The target is the glycine cleavage system H protein from unclassified Lentisphaerota: MAKYYLKTHEWAKIEGDEATIGISAYAAKELGDITYVELPKEGADVIVGDPIGVVESVKAASDVYSPLSGTVTAVNRNLDDDPGIVSNSPEEKGWICKLENIDLDELEDLLTEEDYQKFLKTL

We start from this nanobody, with each chain numbered sequentially rather than by an antibody scheme: QVQLVESGGGLVQAGGSLRLSCAASGFRVPIAIVYWYRQAPGKEREWVAAIYPFLSRTEYADSVKGRFTISRDNAKNTVYLQMNSLKPEDTAVYYCYVDSSKDYWGQGTQVTVSA

Co-folded model of the target and the binder:
């Protein structure tokens, strides 16, 4: 199952017509220790590029933008009690939400993992 | 479809100021790197400034550092270029540019700085 990235450092992992969303290891490192996560509302319909949440550390806060259009069907409630999961496992256990009814045509505008690694080298 | 429309250009005396706008539709400014370029008559198009979406990092060409400021207003899906202490050598057509899966250019706005 392929993983795609925005230049704002969100990732989407695609499994069928479901996507799991989080922030990349690069974003987590740049933010430092995450102290709070604002999760999206389950049942919300989102459009690609919409702000769907916020991640906060002691030194910065960043909106989380949706890489894809879809409907929020799950949120990672573990982040309410332990937002540090995003710092320690950003690309696995630190997932933020899941979308269904995604538009697979929108993947053309996202970076593959390989292209994302090339993009990171330009920063 | 993606559309970029520049505005705010004009004629100004040296030492003056202008604010350019780049209004975007068909994509979301908050998730894109947006650039300003300029092209003087008979010259190649040159990079002027960039605004990165993550943590709002900005970069400037050496020729404009300290005089120009790039910014964005996410609610209006618009990027700005505040140009202060303008010089005759700043005379050019100014373009906004978005580097996404395709190259998107605006149609440009003329800035003319008189001595």
């Amino acid at each position: 199952m392929a993983k795609y990235y925005l230049k704002t450092h969100e990732w989407a992992k695609i499994e069928g017509d479901e996507a799991t969303i989080g922030i990349s290891a690069y974003a987590a490192k740049e933010l430092g220790d995450i102290t709070y996560v604002e999760l999206p509302k389950e049942g919300a319909d989102v459009i690609v590029g919409d702000p769907i949440g916020v991640v906060e550390s002691v030194k910065a806060a960043s909106d989380v933008y949706s890489p894809l259009s879809g409907t929020v069907t799950a949120v990672n409630r573990n982040l309410d009690d332990d937002p540090g999961i995003v710092s320690n496992s950003p690309e696995e256990k630190g997932w933020i939400c899941k979308l269904e009814n995604i538009d697979l045509d929108e993947l053309e505008d996202l970076l593959t993992e390989e292209d994302y690694q090339k993009f990171l080298k330009t920063l | 479809q993606v559309q970029l429309v520049e505005s705010g250009g004009g004629l100004v005396q040296a030492g003056g100021s202008l604010r350019l706008s780049c209004a975007a539709s068909g994509f979301r400014v908050p998730i894109a790197i947006v650039y300003w370029y300029r092209q003087a008559p008979g010259k190649e198009r040159e990079w002027v400034a960039a605004i990165y979406p993550f943590l709002s990092r900005t970069e400037y060409a050496d020729s404009v550092k300290g005089r120009f400021t790039i910014s964005r207003d996410n609610a209006k899906n618009t990027v700005y270029l505040q140009m202060n202490s303008l010089k005759p050598e700043d005379t050019a057509v100014y373009y906004c540019y978005v580097d996404s899966s395709k190259d998107y250019w605006g149609q440009g706005t003329q800035v003319t700085v008189s001595a």

All the structures and outcomes that follow are computed predictions, not measurements.

Our first step makes two substitutions, F54Y and S101D, and the predicted binding verdict is strongly unfavorable. In the starting design, binder Phe54 in CDR2 rests against the target's His9, Ala27 and Glu30, while binder Ser101 in CDR3 hydrogen-bonds to target Asp109. The variant cannot be placed reliably on the target. The tyrosine hydroxyl may be hard to accommodate, and the new aspartate may repel Asp109, but we cannot separate those effects. The starting design remains the reference, our best so far and the basis of the next variant.

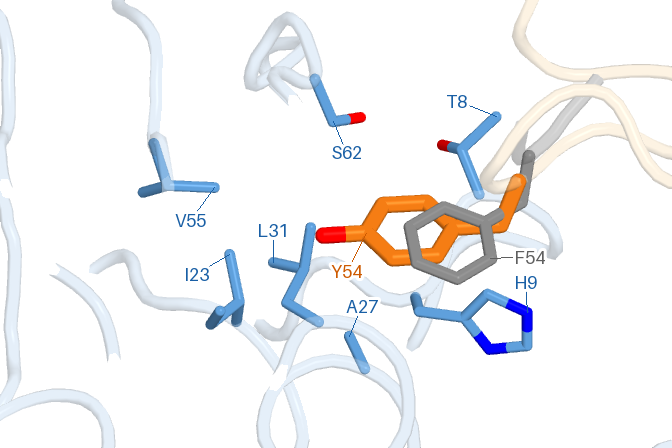
F54Y, with the old side chain in gray, the new one in orange, and target residues including His9, Ala27 and Leu31 in blue. In every panel, a dashed line is a polar contact in that particular model; the description keeps to bonds found in a majority of the models.

The variant with I31D and P53F is predicted to underperform the reference by a wide margin. Binder Ile31 in CDR1 sits against the target's Thr8, Gly49 and Tyr65, and binder Pro53 in CDR2 also meets Thr8. With both replaced, no convincing complex emerges. Plausibly a carboxylate is a poor stand-in for packed hydrocarbon, or a phenyl ring needs more room than proline leaves.

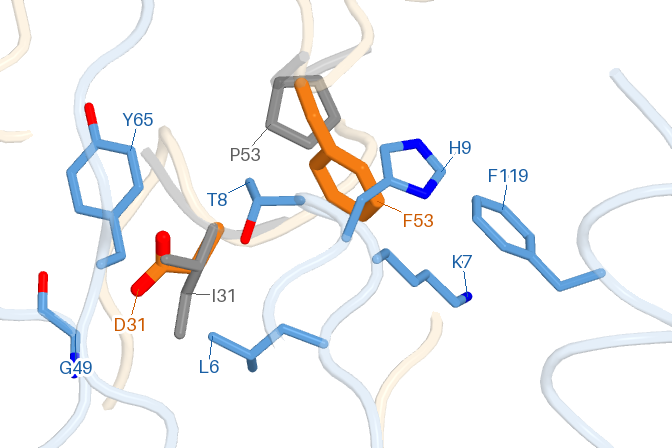
I31D and P53F, laid onto the reference pose, near target Thr8, Gly49 and Tyr65.

Swapped into the reference, L55R and R57G severely impair modelled binding. Both CDR2 residues only graze the target, Leu55 at Leu31, Ala60 and Ala61, and Arg57 at Tyr26 and Leu123. Such light contacts do not explain why the variant has no dependable binding geometry, although glycine could loosen the loop.

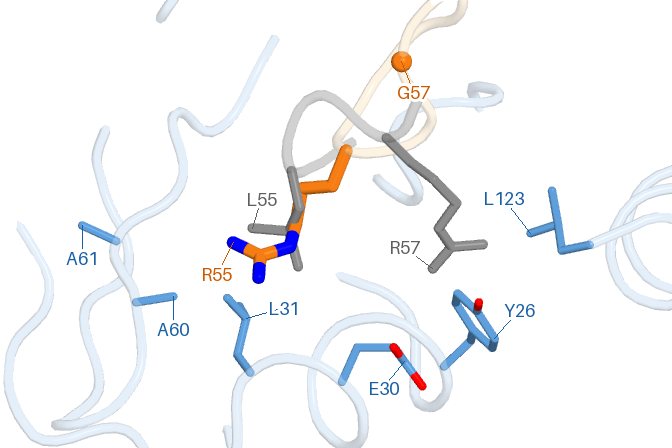
L55R and R57G, with target Tyr26, Leu31, Ala60 and Leu123.

Modelled with the target, the variant carrying Y52R and R57T is seemingly a weaker binder. In the reference, the binder's CDR2 residue Tyr52 leans on target Leu123, an aromatic ring against an aliphatic side chain. Arginine may suit that partner less well, but binder Arg57 changes too, and the variant's placement is too uncertain to give us new contacts.

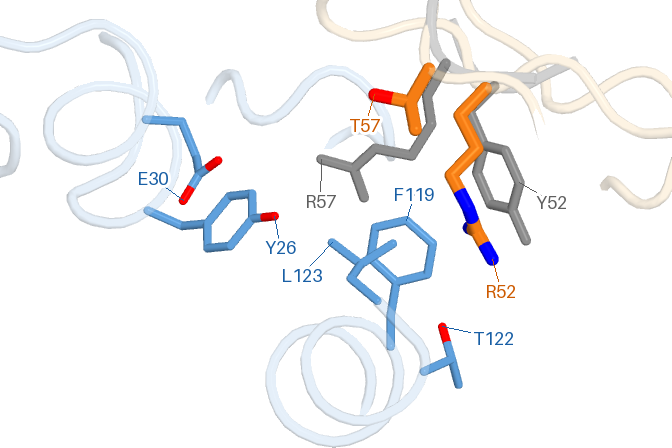
Y52R and R57T beside target Tyr26, Glu30, Phe119 and Leu123.

Looking at R28F with D99Y, the computed verdict is heavily unfavorable. Binder Arg28 in CDR1 lies against target Gly49. Binder Asp99 in CDR3 holds target Lys7 through a salt bridge and a backbone hydrogen bond. Aromatic rings remove both binder charges, and the model no longer settles on a bound arrangement. Losing the charge pairing with Lys7 is one likely contributor.

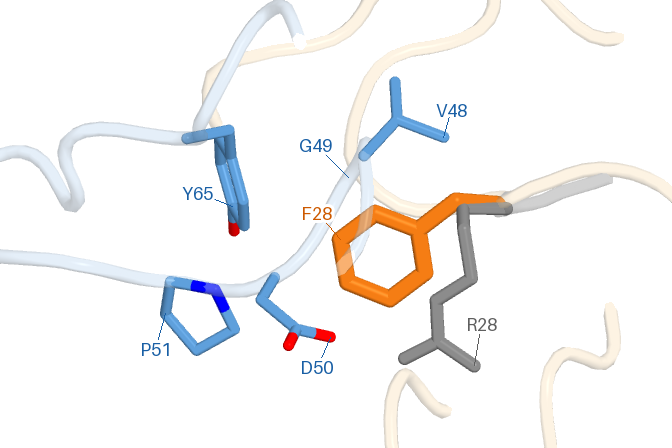
R28F, superimposed on the reference pose, near target Val48, Gly49 and Asp50.

The next step pairs I31F with Y52I, and predicted binding falls far below the reference. This puts a ring where binder Ile31 meets the target's Thr8, Gly49 and Tyr65, and removes the ring that meets target Leu123. No trustworthy pose results. Both new residues are hydrophobic, which suggests that hydrophobicity alone is not enough.

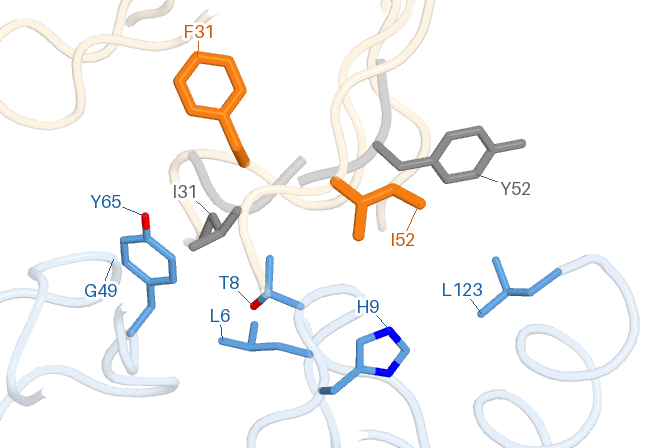
I31F and Y52I among target Thr8, Gly49, Tyr65 and Leu123.

Introduced alone, Y52W impairs predicted binding. Tryptophan lies against target Leu123 just as the binder's tyrosine does, so the contacts leave the loss unexplained. Its greater bulk or the missing hydroxyl could be responsible.

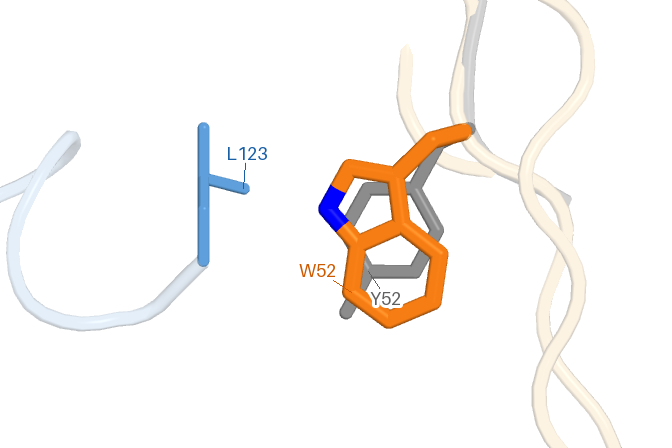
Y52W next to target Leu123.

With P30K and F54Y together, the modelled nanobody appears a much weaker binder. Binder Pro30 in CDR1 normally sits against target Tyr65, and lysine trades its rigid ring for a flexible, charged chain. We get no reliable complex to inspect. Both variants containing F54Y have fared badly, which casts suspicion on that hydroxyl, but each carries another substitution.

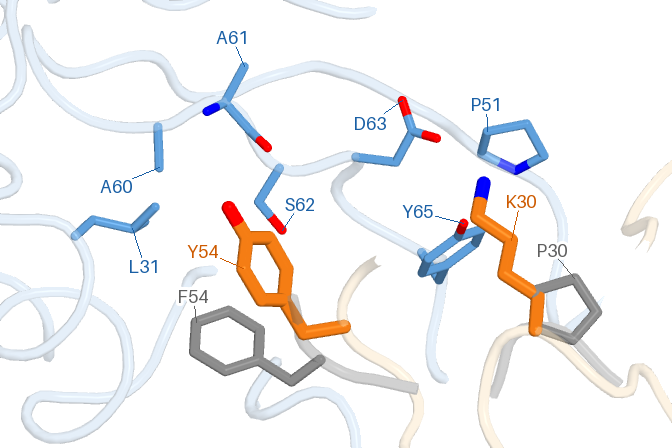
F54Y and P30K, laid onto the reference pose, with target Leu31, Ser62, Asp63 and Tyr65.

For D99L, the predicted verdict is unfavorable. Binder Leu99 keeps the backbone hydrogen bond to target Lys7 but cannot form aspartate's salt bridge. The two side chains have a similar branched shape, so we can reasonably infer that the negative charge is what helps here.

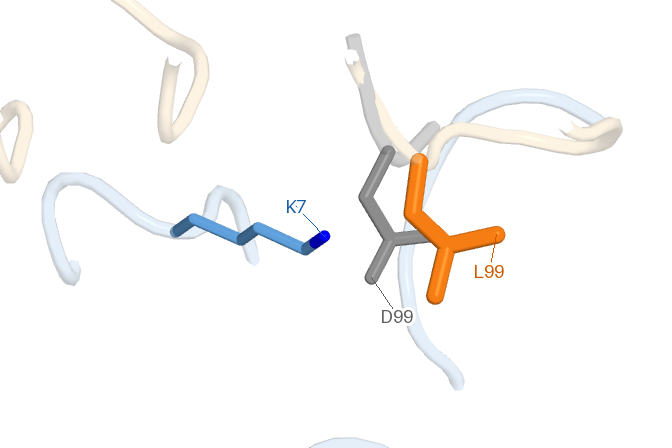
D99L beside target Lys7.

The variant combining P53A and S101L roughly parallels the reference in computed binding. Binder residue 53 exchanges its contact with target Thr8 for one with Tyr65. Binder Leu101 gives up serine's hydrogen bond to target Asp109 and only brushes Glu108 and Leu110. Both positions seem to tolerate some change, unless a gain is masking a loss. Neither substitution is kept.

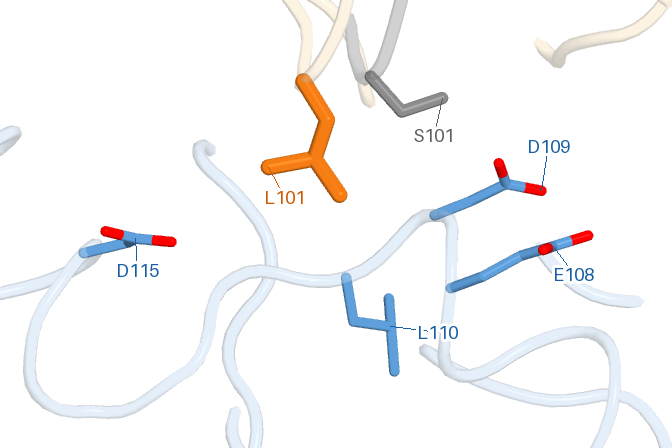
S101L near target Glu108, Asp109 and Leu110.

Swapped into the reference, P53D and Y104W boost predicted binding. Where proline meets target Thr8, binder Asp53 sits against target Tyr65 and hydrogen-bonds to it, although it also comes close to the like charge of target Asp63. Binder residue 104, in CDR3, has no consistent contact with the target as either tyrosine or tryptophan.

The surroundings adjust as well. Binder Tyr52 leaves target Leu123 and hydrogen-bonds to His9 and the backbone of Lys7, while binder Phe54 gains target Ser62. Binder Ile31 loses target Thr8, and binder Ile33 loses target Lys7. The new hydrogen bonds may outweigh the repulsion and the lost packing, but neither substitution is tested alone, so the credit goes to the pair. Both are carried forward in the new reference.

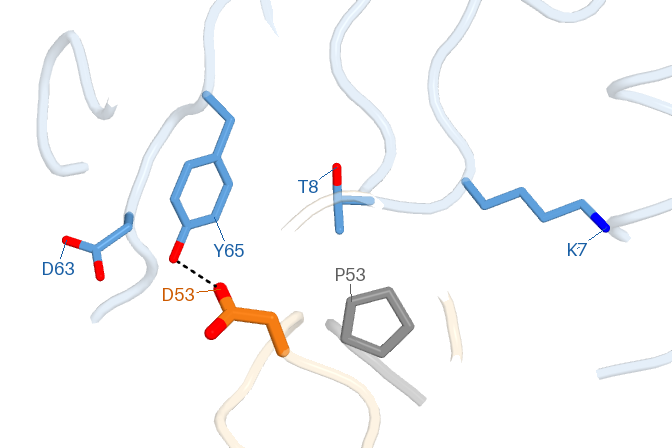
P53D with target Lys7, Thr8, Adjacent Asp63 and Tyr65.

Modelled on this background, the I31F variant is seemingly a far weaker binder. In the reference, binder Ile31 now nestles among the target's Leu6, Gly49 and Tyr65, and with phenylalanine there the nanobody finds no well-defined position. This step isolates the substitution, and the natural inference is that the ring is too large or too flat for the site.

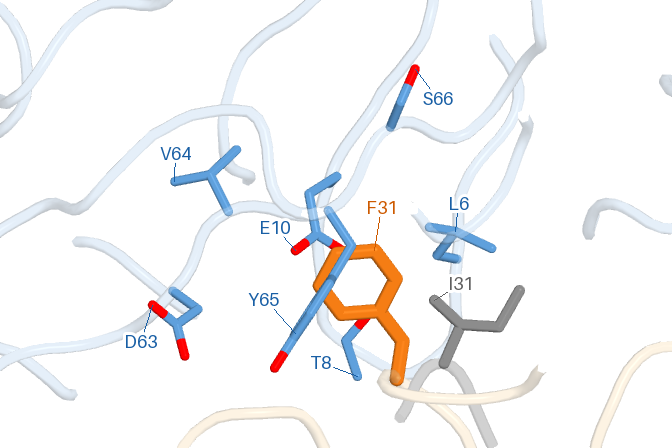
I31F, overlaid on the reference pose, near target Leu6, Thr8 and Tyr65.

Turning to A32S with L55G, the computed verdict is sharply unfavorable. Binder Ala32 in CDR1 makes no lasting target contact, whereas binder Leu55 now rests on target Leu31. Glycine removes that hydrophobic side chain, and serine might disturb CDR1 from within. With the variant's pose unresolved, either remains possible.

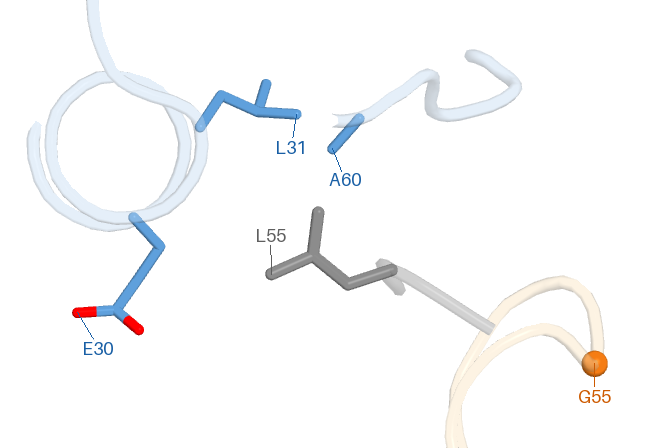
L55G, laid onto the reference pose, beside target Glu30, Leu31 and Ala60.

The S101A variant is predicted to outperform the reference. Before the change, binder Ser101 hydrogen-bonds to the backbone of target Asp109 and touches Asp109 and Leu110. Alanine gives up the hydrogen bond, keeps both neighbors and adds target Leu111. A small nonpolar group probably fits closely here without the cost of pulling a hydroxyl out of water. S101A joins P53D and Y104W in the reference.

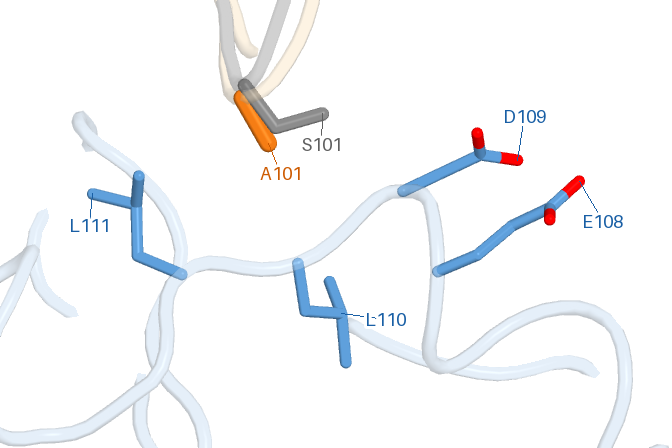
S101A with target Glu108, Asp109, Leu110 and Leu111.

Put into that reference, D99I and A101I greatly impair modelled binding. Binder Ile99 still touches target Lys7 but has no salt bridge, and binder Ile101 meets target Leu6 instead of the stretch from Asp109 to Leu111. The whole nanobody shifts. Its Asp103 takes up a salt bridge with Lys7, its Arg28 loses target Gly49, and its Ile31 loses target Leu6 and Gly49. The missing charge echoes D99L, and isoleucine may also fit alanine's site poorly, though we cannot divide the blame.

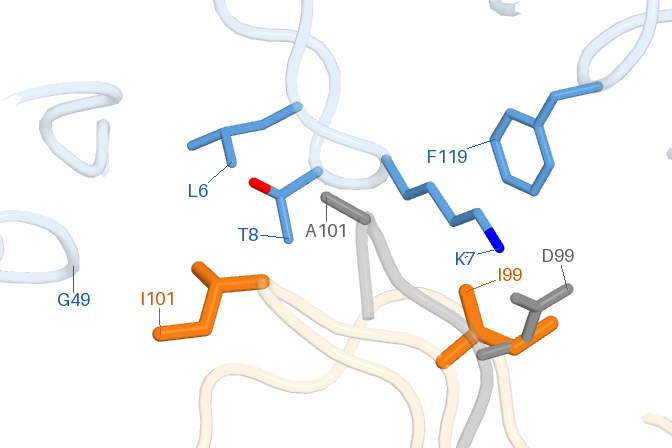
A101I and D99I, with the old binder laid onto the new pose, near target Leu6, Lys7 and Gly49.

When I31F and Y52I are modelled on the current reference, the variant again looks a far weaker binder. No credible complex forms in the prediction. Isoleucine lacks the hydroxyl that could sustain binder Tyr52's hydrogen bonds to target His9 and the Lys7 backbone. But I31F is already very damaging alone, so we learn little about position 52 itself.

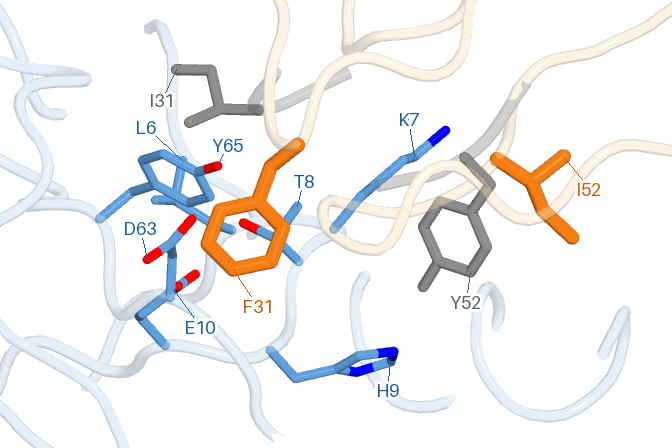
I31F and Y52I, superimposed on the reference pose, with target Leu6, Lys7, His9 and Tyr65.

Looking at I31T, the predicted verdict is about neutral. Binder Thr31 keeps the target's Leu6 and Tyr65 but loses Gly49, and binder Phe54 loses target Ser62. Threonine branches next to the backbone as isoleucine does, which may preserve enough of the fit. The substitution is not kept.

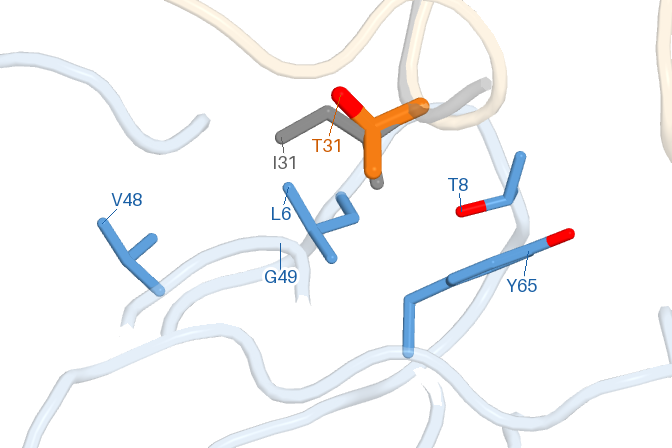
I31T among target Leu6, Gly49 and Tyr65.

The best design overall therefore carries P53D, S101A and Y104W: QVQLVESGGGLVQAGGSLRLSCAASGFRVPIAIVYWYRQAPGKEREWVAAIYDFLSRTEYADSVKGRFTISRDNAKNTVYLQMNSLKPEDTAVYYCYVDSAKDWWGQGTQVTVSA

It is predicted to bind far better than the starting nanobody, and confidence in its modelled interface is moderate.

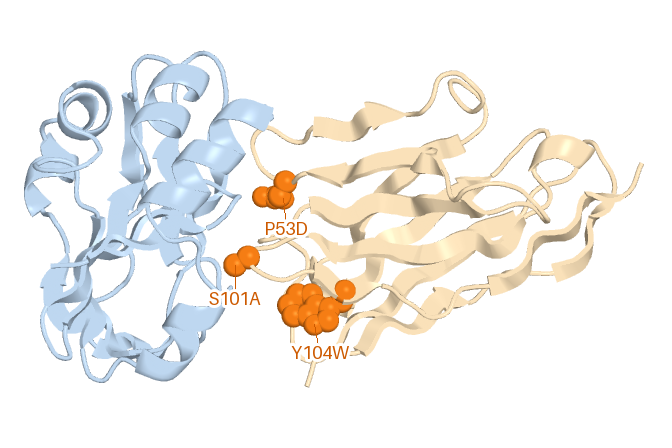
The whole final complex, with the target in pale blue, the binder in pale orange, and the side chains from P53D, S101A and Y104W as orange spheres.

So what does this target want from a binder? In CDR1, the predictions favor a compact, branched side chain at position 31, isoleucine or threonine, against target Leu6 and Tyr65. Around it, the binder's Arg28, Pro30 and Ile33 meet the target's Gly49, Tyr65 and Phe119, respectively.

In CDR2, they favor Tyr52 for hydrogen bonding to target His9 and the Lys7 backbone, and retaining Phe54 against target His9, Ala27, Glu30, Leu31 and Ser62. Binder Asp53 hydrogen-bonds to target Tyr65, though its benefit is seen only alongside Y104W, and binder Arg57 pairs with target Glu30.

In CDR3, they favor a negative charge at position 99 facing target Lys7, and a small nonpolar residue at 101 against target Asp109, Leu110 and Leu111. Binder Lys102 adds salt bridges to target Glu108 and Asp109.

The clearest things to avoid, by these predictions, are phenylalanine at binder position 31, tryptophan at 52 and a hydrophobic replacement for Asp99. Tyrosine at 54, aspartate at 31 or 101, and replacing Leu55 or Arg57 also look risky, but that evidence comes only from paired substitutions.